Tuning a minibinder against a Paenibacillus dCTP deaminase

Our target is dCTP deaminase from Paenibacillus, an enzyme of pyrimidine nucleotide metabolism. The site is an exposed beta strand and its neighboring strands and loops, offering backbone hydrogen bonds, a hydrophobic patch and a polar rim.

The target sequence: MILADVDILKLIRSKELIVTEFREQNLRPNGIRVHLSNEVITYASDQVVDLRNSVEVSTIKLQIDEDQGYILKPNEFILMATKEQILTPKNIIGYLEGRSTIARLGLSIHCTSGVIDNMYGEKRSIVLEIKNTGPLSVRLYPNAPIGMLMFHQLTNDVQQAAQSQYKNQDSVQGPNLRFTNGG

The starting binder, 72 residues long: GEARRRYGRRTPTIDLSRYPWRVQRRVLRKIRDYVRENGPRAEYEEMLEIAREVLRENGYDPDDDDDDRRRR

Predicted structure:
């Protein structure tokens, strides 16, 4: 069951759903508008990542200037996070969707990772995998609206927290690659 | 053999977030130039040294975590 605006607002007001920096103007009929933070992770080098083995991947971490923003060139890929941190109750998961204007520019805001698993008891930002698949450079600013977060009610409370290598994430991080026997 | 544990070591991230945006961009450009020139031979330790050199040129001491004061 996808939560409507009245359901979302009720859960926020009862503190069952936590959305940091929430403003009612960002409430949409079936979700909430989410915004860019100010940190970027970009890959530093051209290397082969072997999914069968642990690999250290070189990255560069930046904090974007609010006035100049970050110019995302065609074919460029970066990691960012939402400004908002989210904590859902045990019977609710999130789903991240891009905005139509951003999509028409050719920007992806996730790479098939739109489902936000229930991270039982842990407030977190949502990691954004931003790829410019279009022909134009796009200037990204901190606090810009970037997507919509929808909430899906599960039929029951989850019995296990999802295991995540990015747990307790207050800022965006590069990949944690472990594939040996279960990675 | 038993795989060596690497999760306790740093992810090789060059963190530029505490420096002014112009300095961050200058470091990023120099690292990208190095990577473009060297392709698969580009090494993390050289990228780190490039970052440190640019930071020093801009009045920072990358070896001092408390250096909020500009040098010269």
């Amino acid at each position: 069951m996808i939560l409507a605006d009245v359901d979302i607002l009720k859960l926020i007001r009862s503190k069952e759903l936590i959305v940091t920096e929430f403003r009612e103007q960002n409430l949409r009929p079936n979700g909430i508008r989410v915004h860019l933070s100010n940190e970027v992770i970009t890959y530093a080098s051209d290397q082969v990542v072997d999914l069968r083995n642990s690999v250290e991947v070189s990255t560069i971490k930046l904090q974007i200037d609010e006035d100049q923003g970050y110019i995302l060139k065609p074919n460029e890929f970066i990691l960012m996070a939402t400004k908002e941190q989210i904590l859902t109750p045990k019977n609710i998961i999130g789903y991240l969707e891009g905005r139509s204007t951003i999509a028409r520019l050719g920007l992806s805001i996730h790479c098939t990772s739109g489902v936000i698993d229930n991270m039982y008891g842990e407030k977190r930002s949502i990691v954004l995998e931003i790829k410019n698949t279009g022909p134009l450079s796009v200037r990204l600013y901190p606090n810009a609206p970037i997507g919509m977060l929808m909430f899906h009610q599960l039929t029951n409370d989850v019995q296990q927290a999802a295991q995540s290598q990015y747990k307790n994430q207050d800022s965006v991080q590069g990949p944690n690659l472990r594939f040996t026997n279960g990675g | 053999g038993e795989a060596r544990r690497r999760y306790g070591r740093r992810t090789p991230t060059i963190d530029l977030s505490r420096y002014p945006w112009r300095v961050q961009r200058r470091v990023l450009r120099k690292i990208r130039d190095y990577v473009r020139e060297n392709g698969p031979r580009a090494e993390y330790e050289e990228m780190l040294e490039i970052a440190r050199e640019v930071l020093r040129e801009n009045g920072y001491d990358p070896d001092d975590d408390d250096d909020d004061r500009r040098r010269r």

Every structure and outcome here is computed, so what we learn about binding is a prediction rather than a measurement.

At the start, binder residues 12 to 16 run alongside target Thr59 to Lys61, pairing backbone to backbone. The binder's Leu16 and first helix cover target Ile60 and Leu62, while its second helix reaches target Ala44 and Ser45. Each trial mutates the current lead, the best binder so far, and is compared with it.

Trial 1. Thr11Tyr/Pro12Thr/Asp15Trp, all in the binder's strand, gives a large predicted loss. Thr12 keeps the backbone hydrogen bond to target Thr59 but gives up proline's packing against target Glu56 and Val57. Trp15 rests on target Lys61 as aspartate does, and Tyr11 only grazes the target. The binder also shifts, so the lost packing is just one possible cause.

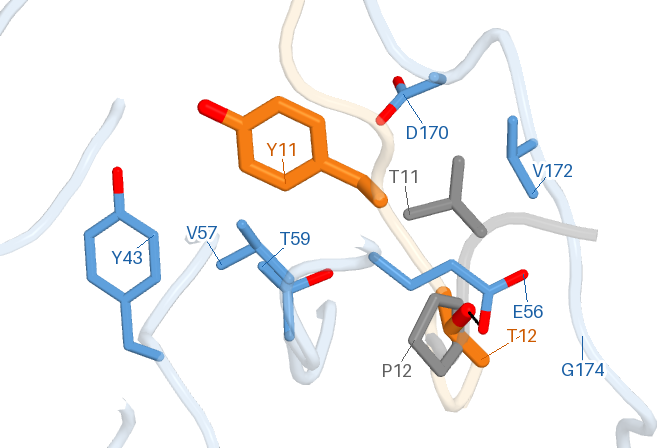
Pro12Thr and Thr11Tyr near target Glu56, Val57 and Thr59, with old side chains in gray, new ones in orange and target residues in blue. Only one of the repeated predictions is pictured each time, with dashes for its possible hydrogen bonds; the description keeps to bonds found in a majority of the models.

Trial 2. Asp15Glu/Leu28Tyr comes out far behind in the prediction. In the current lead, Asp15 lies against target Lys61, and Leu28 in the first helix against target Ile60. The variant cannot be placed reliably. A bulky, polar-tipped tyrosine may fit that hydrophobic spot poorly, though the glutamate could contribute.

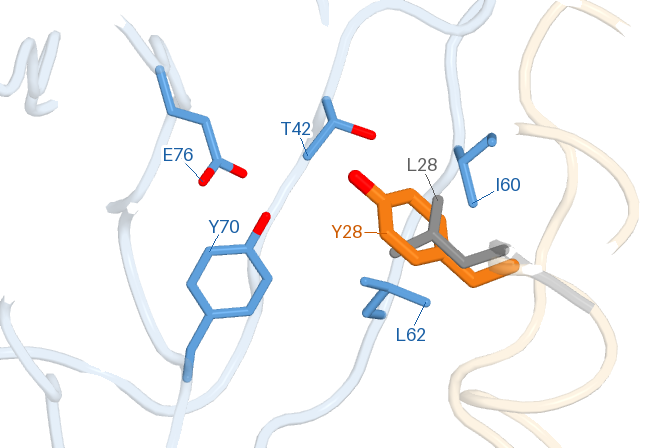
Leu28Tyr among target Thr42, Ile60, Leu62, Tyr70 and Glu76.

Trial 3. Pro12Ile/Leu16Arg/Val35Leu is far inferior by the score, and no dependable binding mode emerges. All three original residues contact the target. The chief suspect is Leu16Arg, just past the strand, which puts a charge where leucine covers target Ile60 and Leu62.

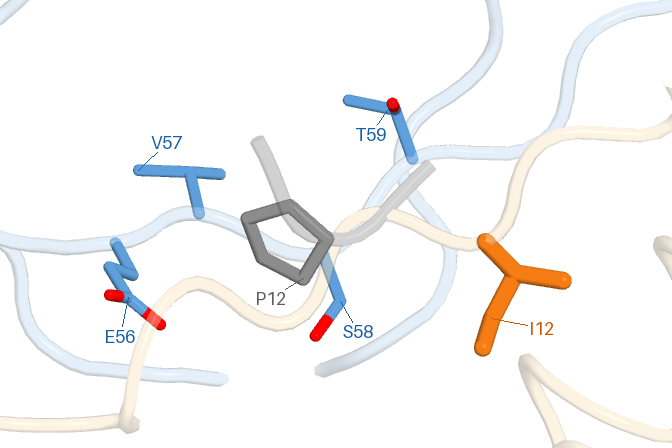
Pro12Ile, overlaid on the current lead's pose, beside target Glu56 to Thr59.

Trial 4. Arg6Asn/Pro12Val/Val35Trp is predicted to destabilize the complex. Val12 adds a backbone hydrogen bond to target Val57, and Trp35 in the first helix reaches target Asp46 as well as Ser45. Position 6 makes no lasting contact either way. However, binder Met47 loses its packing on target Ser45, so the large ring may win its contact at a neighbor's expense.

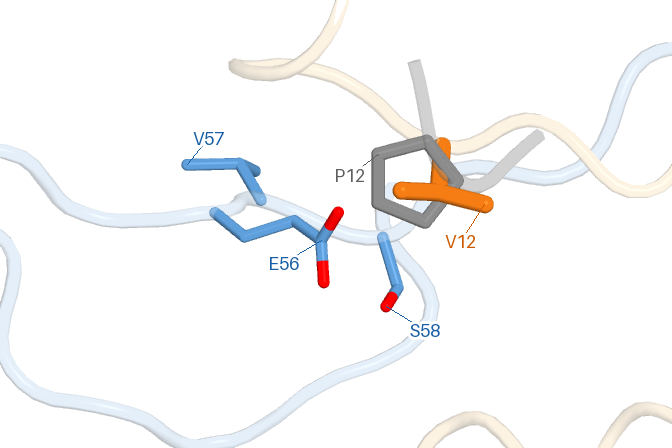
Pro12Val next to target Glu56, Val57 and Ser58.

Trial 5. Val27Ala/Tyr44Phe comes out ahead in the prediction, and both mutations enter the current lead. Position 27, in the first helix, has no lasting target contact, and either ring at position 44, in the second, only brushes target Ser58. Elsewhere, binder Ser17 gains a backbone hydrogen bond to target Lys61 and packing on target Leu62, while binder Pro12 loosens from target Val57. Perhaps the helices settle differently, but the mutated residues' own contacts do not explain the gain.

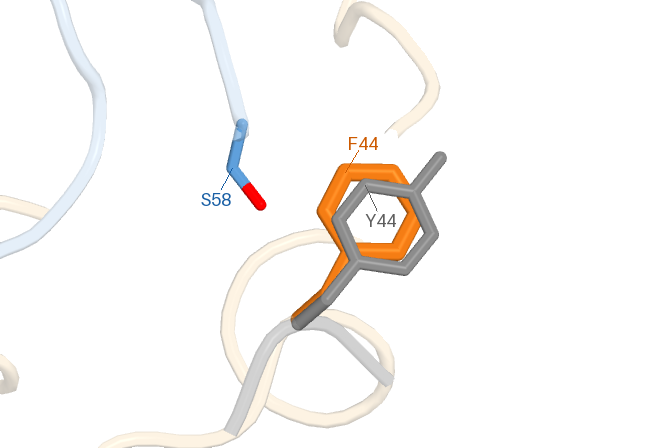
Tyr44Phe beside target Ser58.

Trial 6. With Thr11Val/Leu16Ile/Ser17Asp we see a large predicted loss, and the binder's placement becomes uncertain. In the current lead, Thr11 hydrogen-bonds to target Glu56, while Leu16 and Ser17 both pair with the backbone of target Lys61. A beta-branched isoleucine or a charged aspartate might distort that closely fitted loop.

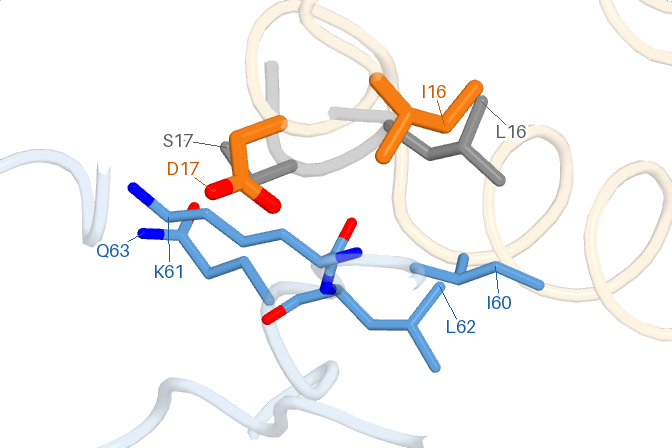
Leu16Ile and Ser17Asp, overlaid on the current lead's pose, along target Ile60 to Gln63.

Trial 7. Leu16Ile/Trp21Gly falls far behind in the prediction. Ile16 keeps leucine's contacts. But where Trp21, in the first helix, spreads across target Leu62 through Asp65, Gln68 and Tyr70, glycine merely skims Asp65. Binder Arg32 also loses its hydrogen bond to target Tyr70, and a new salt bridge from binder Arg25 to target Asp65 does not compensate. Losing the broad indole ring is the likeliest cause.

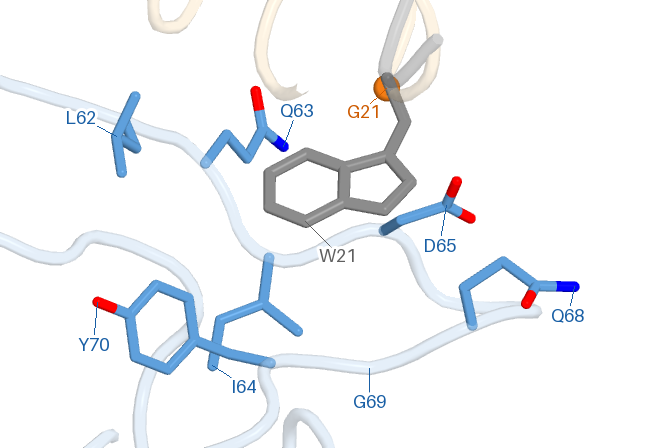
Trp21Gly facing target Leu62 to Asp65, Gln68 and Tyr70.

Trial 8. Ser17Asp/Leu28Trp/Pro40Arg is predicted to destabilize the complex severely, leaving no trustworthy arrangement to inspect. Pro40, in a loop, has only a glancing contact with target Asp46 to lose. Aspartate at 17 and a large aromatic at 28 have each appeared in a heavy loss already, which suggests trouble near target Ile60 and Leu62 without isolating either mutation.

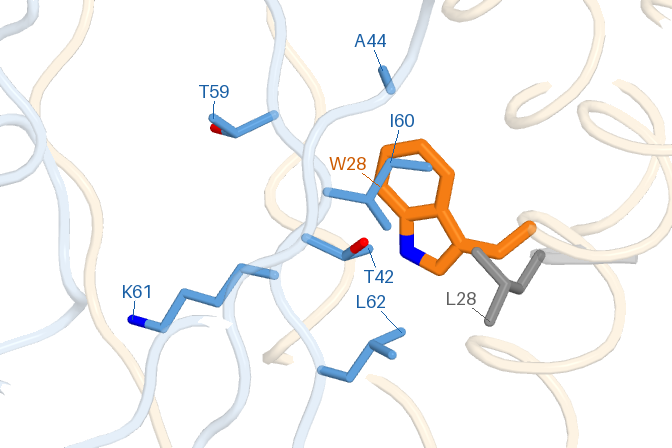
Leu28Trp, overlaid on the current lead's pose, near target Thr42, Ile60 and Leu62.

Trial 9. By the score, Asp15Tyr/Arg25Leu/Phe44His is far inferior. It removes a negative charge beside target Lys61 and alters two helix residues that lightly touch target Gln68 and Ser58. The lost charge may matter, or histidine may disturb the binder's own packing, but without a reliable model of the complex we cannot tell.

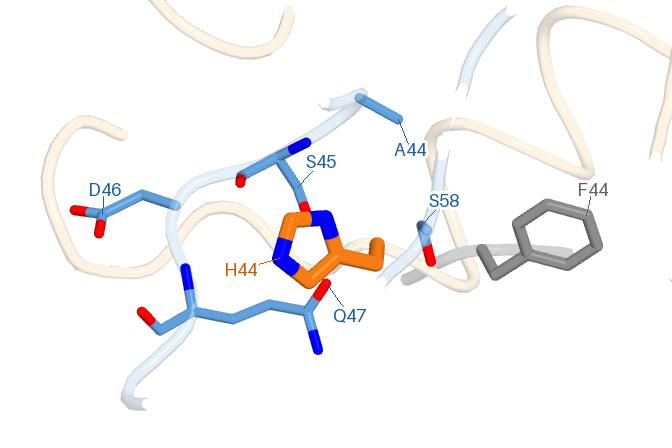
Phe44His, overlaid on the current lead's pose, near target Ala44 to Gln47 and Ser58.

Trial 10. Arg10Asn/Asp33Glu is about level by the score, so the current lead stays. Arg10, in the loop before the strand, lies against target Glu56 and hydrogen-bonds to it; Asn10 finds no stable partner, and the binder shifts. Position 33 stays clear of the target. The arginine's contacts appear dispensable.

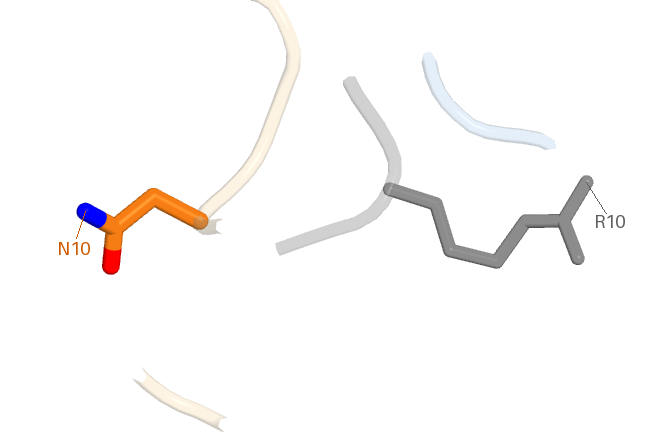
Arg10Asn, with the current lead overlaid on the new pose and no target residue near enough to draw.

Trial 11. Arg10Asp/Thr11Gly/Ser17Thr leaves the prediction essentially unchanged and is not kept. Positions 10 and 11 give up their hydrogen bonds to target Glu56. Thr17 loses serine's backbone hydrogen bond but packs along target Lys61 to Gln63, so a small neutral substitute seems tolerable there.

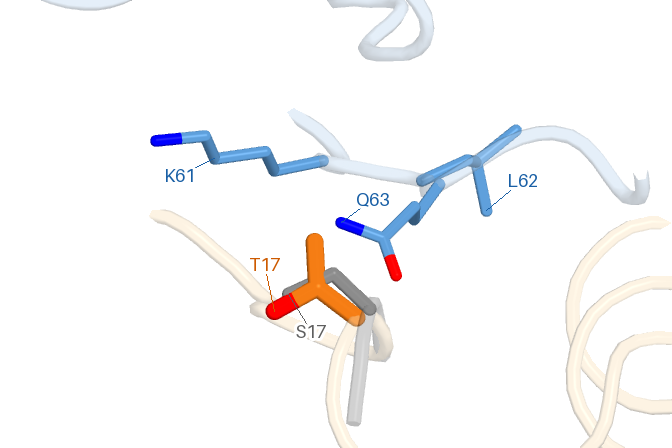
Ser17Thr against target Lys61, Leu62 and Gln63.

Trial 12. Arg9Tyr/Ile14Glu/Ser17Met brings a large predicted loss, with no convincing placement. Arg9 only grazes target Glu56, but Ile14 sits at the center of the strand pairing, bonded to target Thr59 and Lys61. Although those are backbone bonds, glutamate favors strands less than isoleucine and may undermine them. Methionine could also crowd the loop at 17.

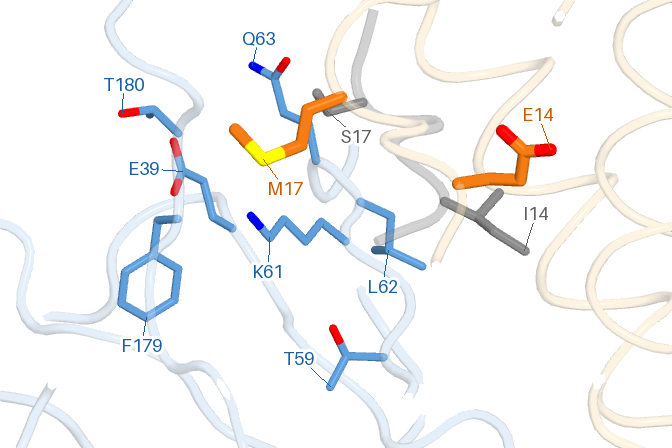
Ile14Glu and Ser17Met near target Thr59, Lys61, Leu62 and Gln63.

Trial 13. Thr11Leu/Phe44Gln comes out behind in the prediction. Gln44 gains a hydrogen bond to target Ser58 and binder Ile14 now meets target Ile60, while Leu11 loses the bond to target Glu56. That bond also disappears in trial 11 with no net penalty, so suspicion leans toward position 44, where a hydrogen bond may not repay the loss of a hydrophobic ring.

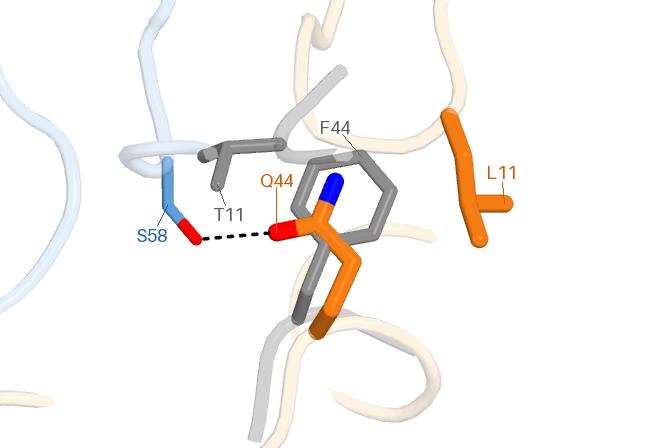
Thr11Leu and Phe44Gln with target Ser58, the current lead overlaid on the new pose.

Trial 14. Thr13Tyr/Leu16Asn is far inferior by the score, and the binding mode is unresolved. Thr13 ordinarily hydrogen-bonds across the strands to target Thr59, which a long tyrosine may be unable to do. Asparagine, small and polar, is probably a poor cover for target Ile60 and Leu62.

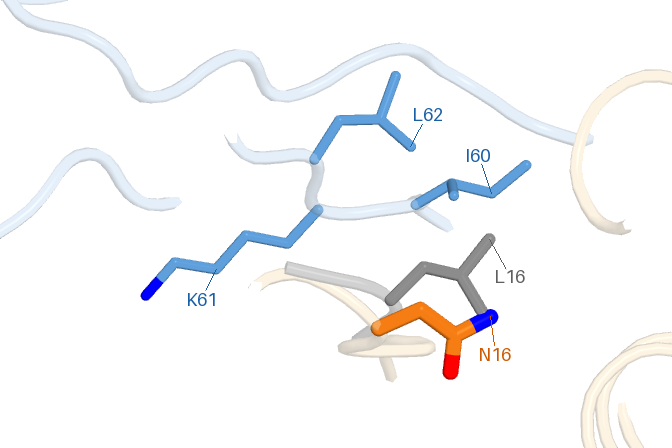
Leu16Asn beside target Ile60, Lys61 and Leu62.

Trial 15. For Gly8Arg/Gln24Asp the predicted loss is large, and the binder has no well-defined position. Gly8 has no lasting target contact, whereas Gln24, in the first helix, lies on target Leu62 and hydrogen-bonds to the backbone of target Gln63. Aspartate is shorter and lacks the amide donor, which plausibly breaks that link.

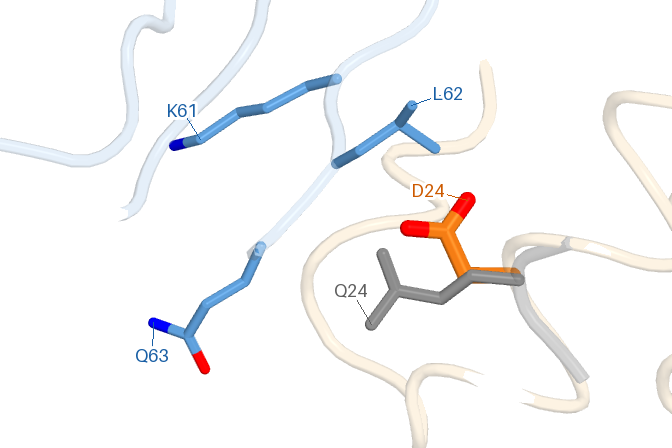
Gln24Asp, overlaid on the current lead's pose, by target Lys61, Leu62 and Gln63.

Trial 16. Arg10Asn/Pro12Leu/Arg25Leu is superior by the score and becomes the current lead. Where Pro12 only skims the target, Leu12 rests on target Glu56 and pairs with the backbones of target Val57 and Thr59. Asn10 trades the contacts with target Glu56 for hydrogen bonds to target Ser54 and the Val57 backbone. Leu25 makes no lasting contact. As the binder shifts, its Thr11 meets target Thr59 and its Leu28 leaves target Ile60. Longer strand pairing may explain the gain, since leucine has the backbone NH that proline lacks. Yet Asn10, Leu25 and other replacements for Pro12 have all appeared without a gain, so the credit belongs to the combination.

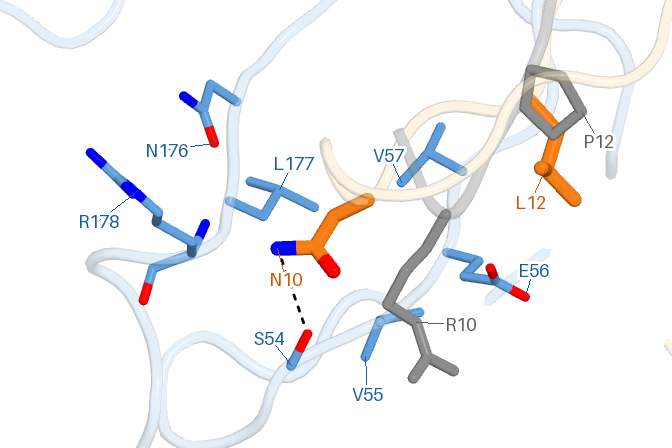
Arg10Asn and Pro12Leu near target Ser54 to Val57 and Asn176 to Arg178, with the previous lead overlaid on the new pose.

Trial 17. Glu2Ala/Arg4Ala/Glu43Thr roughly ties in the prediction and is not carried forward. None of these loop positions holds the target before or after. Binder Arg6 gains a salt bridge to target Glu56 and binder Thr13 meets target Lys61, while binder Asn10 loses its bond to target Ser54, changes that may offset one another.

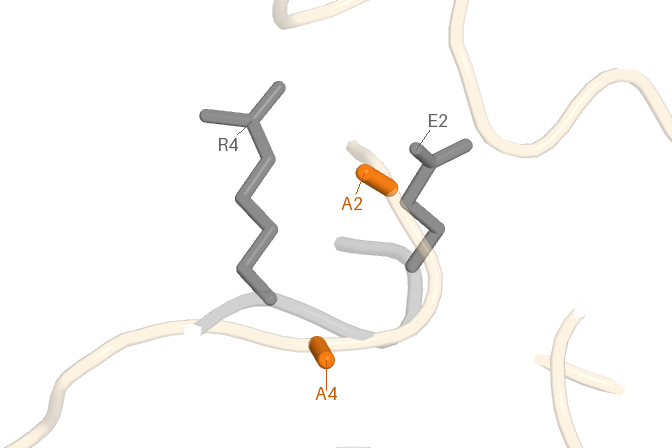
Glu2Ala and Arg4Ala, with no target residue near enough to draw.

The best design overall is therefore that of trial 16, carrying Arg10Asn/Pro12Leu/Arg25Leu/Val27Ala/Tyr44Phe. It comes out ahead of the start, with a confidently predicted interface.

Its sequence: GEARRRYGRNTLTIDLSRYPWRVQLRALRKIRDYVRENGPRAEFEEMLEIAREVLRENGYDPDDDDDDRRRR

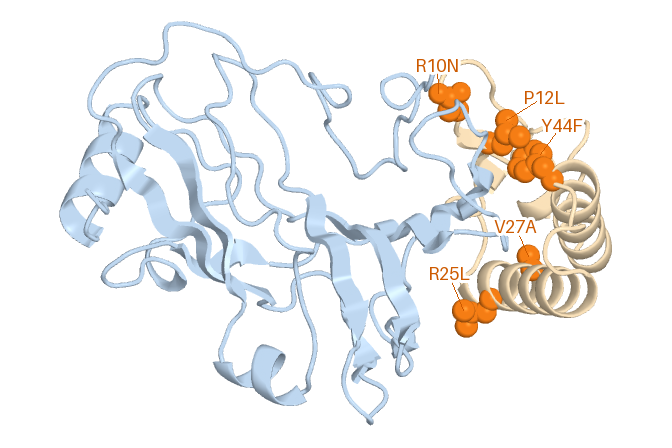
The final complex, with the target in pale blue, the binder in pale orange and side chains that differ from the start as orange spheres.

So what does this target want? The predictions favor extended backbone pairing, from binder residues 10 to 17, along target Val57 to Lys61. Asn10 and Leu12 serve together at one end, Thr13, Ile14 and Asp15 hold the middle, and a small neutral serine or threonine suits position 17.

They also favor hydrophobic cover for target Ile60 and Leu62, supplied by binder Leu16, Ile31 and the broad ring of Trp21. At the rim, binder Gln24 reaches the backbone of target Gln63, and binder Arg32 bonds to target Thr42, Tyr70 and Glu76. The binder's nonpolar Val35, Phe44 and Met47 complete the surface near target Ala44, Ser45 and Ser58.

The predictions disfavor variants that strip the ring from binder position 21, put charged or polar residues at 14 or 16, place aspartate at 17 or 24, enlarge 15, 28 or 35, or give 44 a histidine or glutamine. Each of those changes comes with other mutations, so these warnings remain inferences.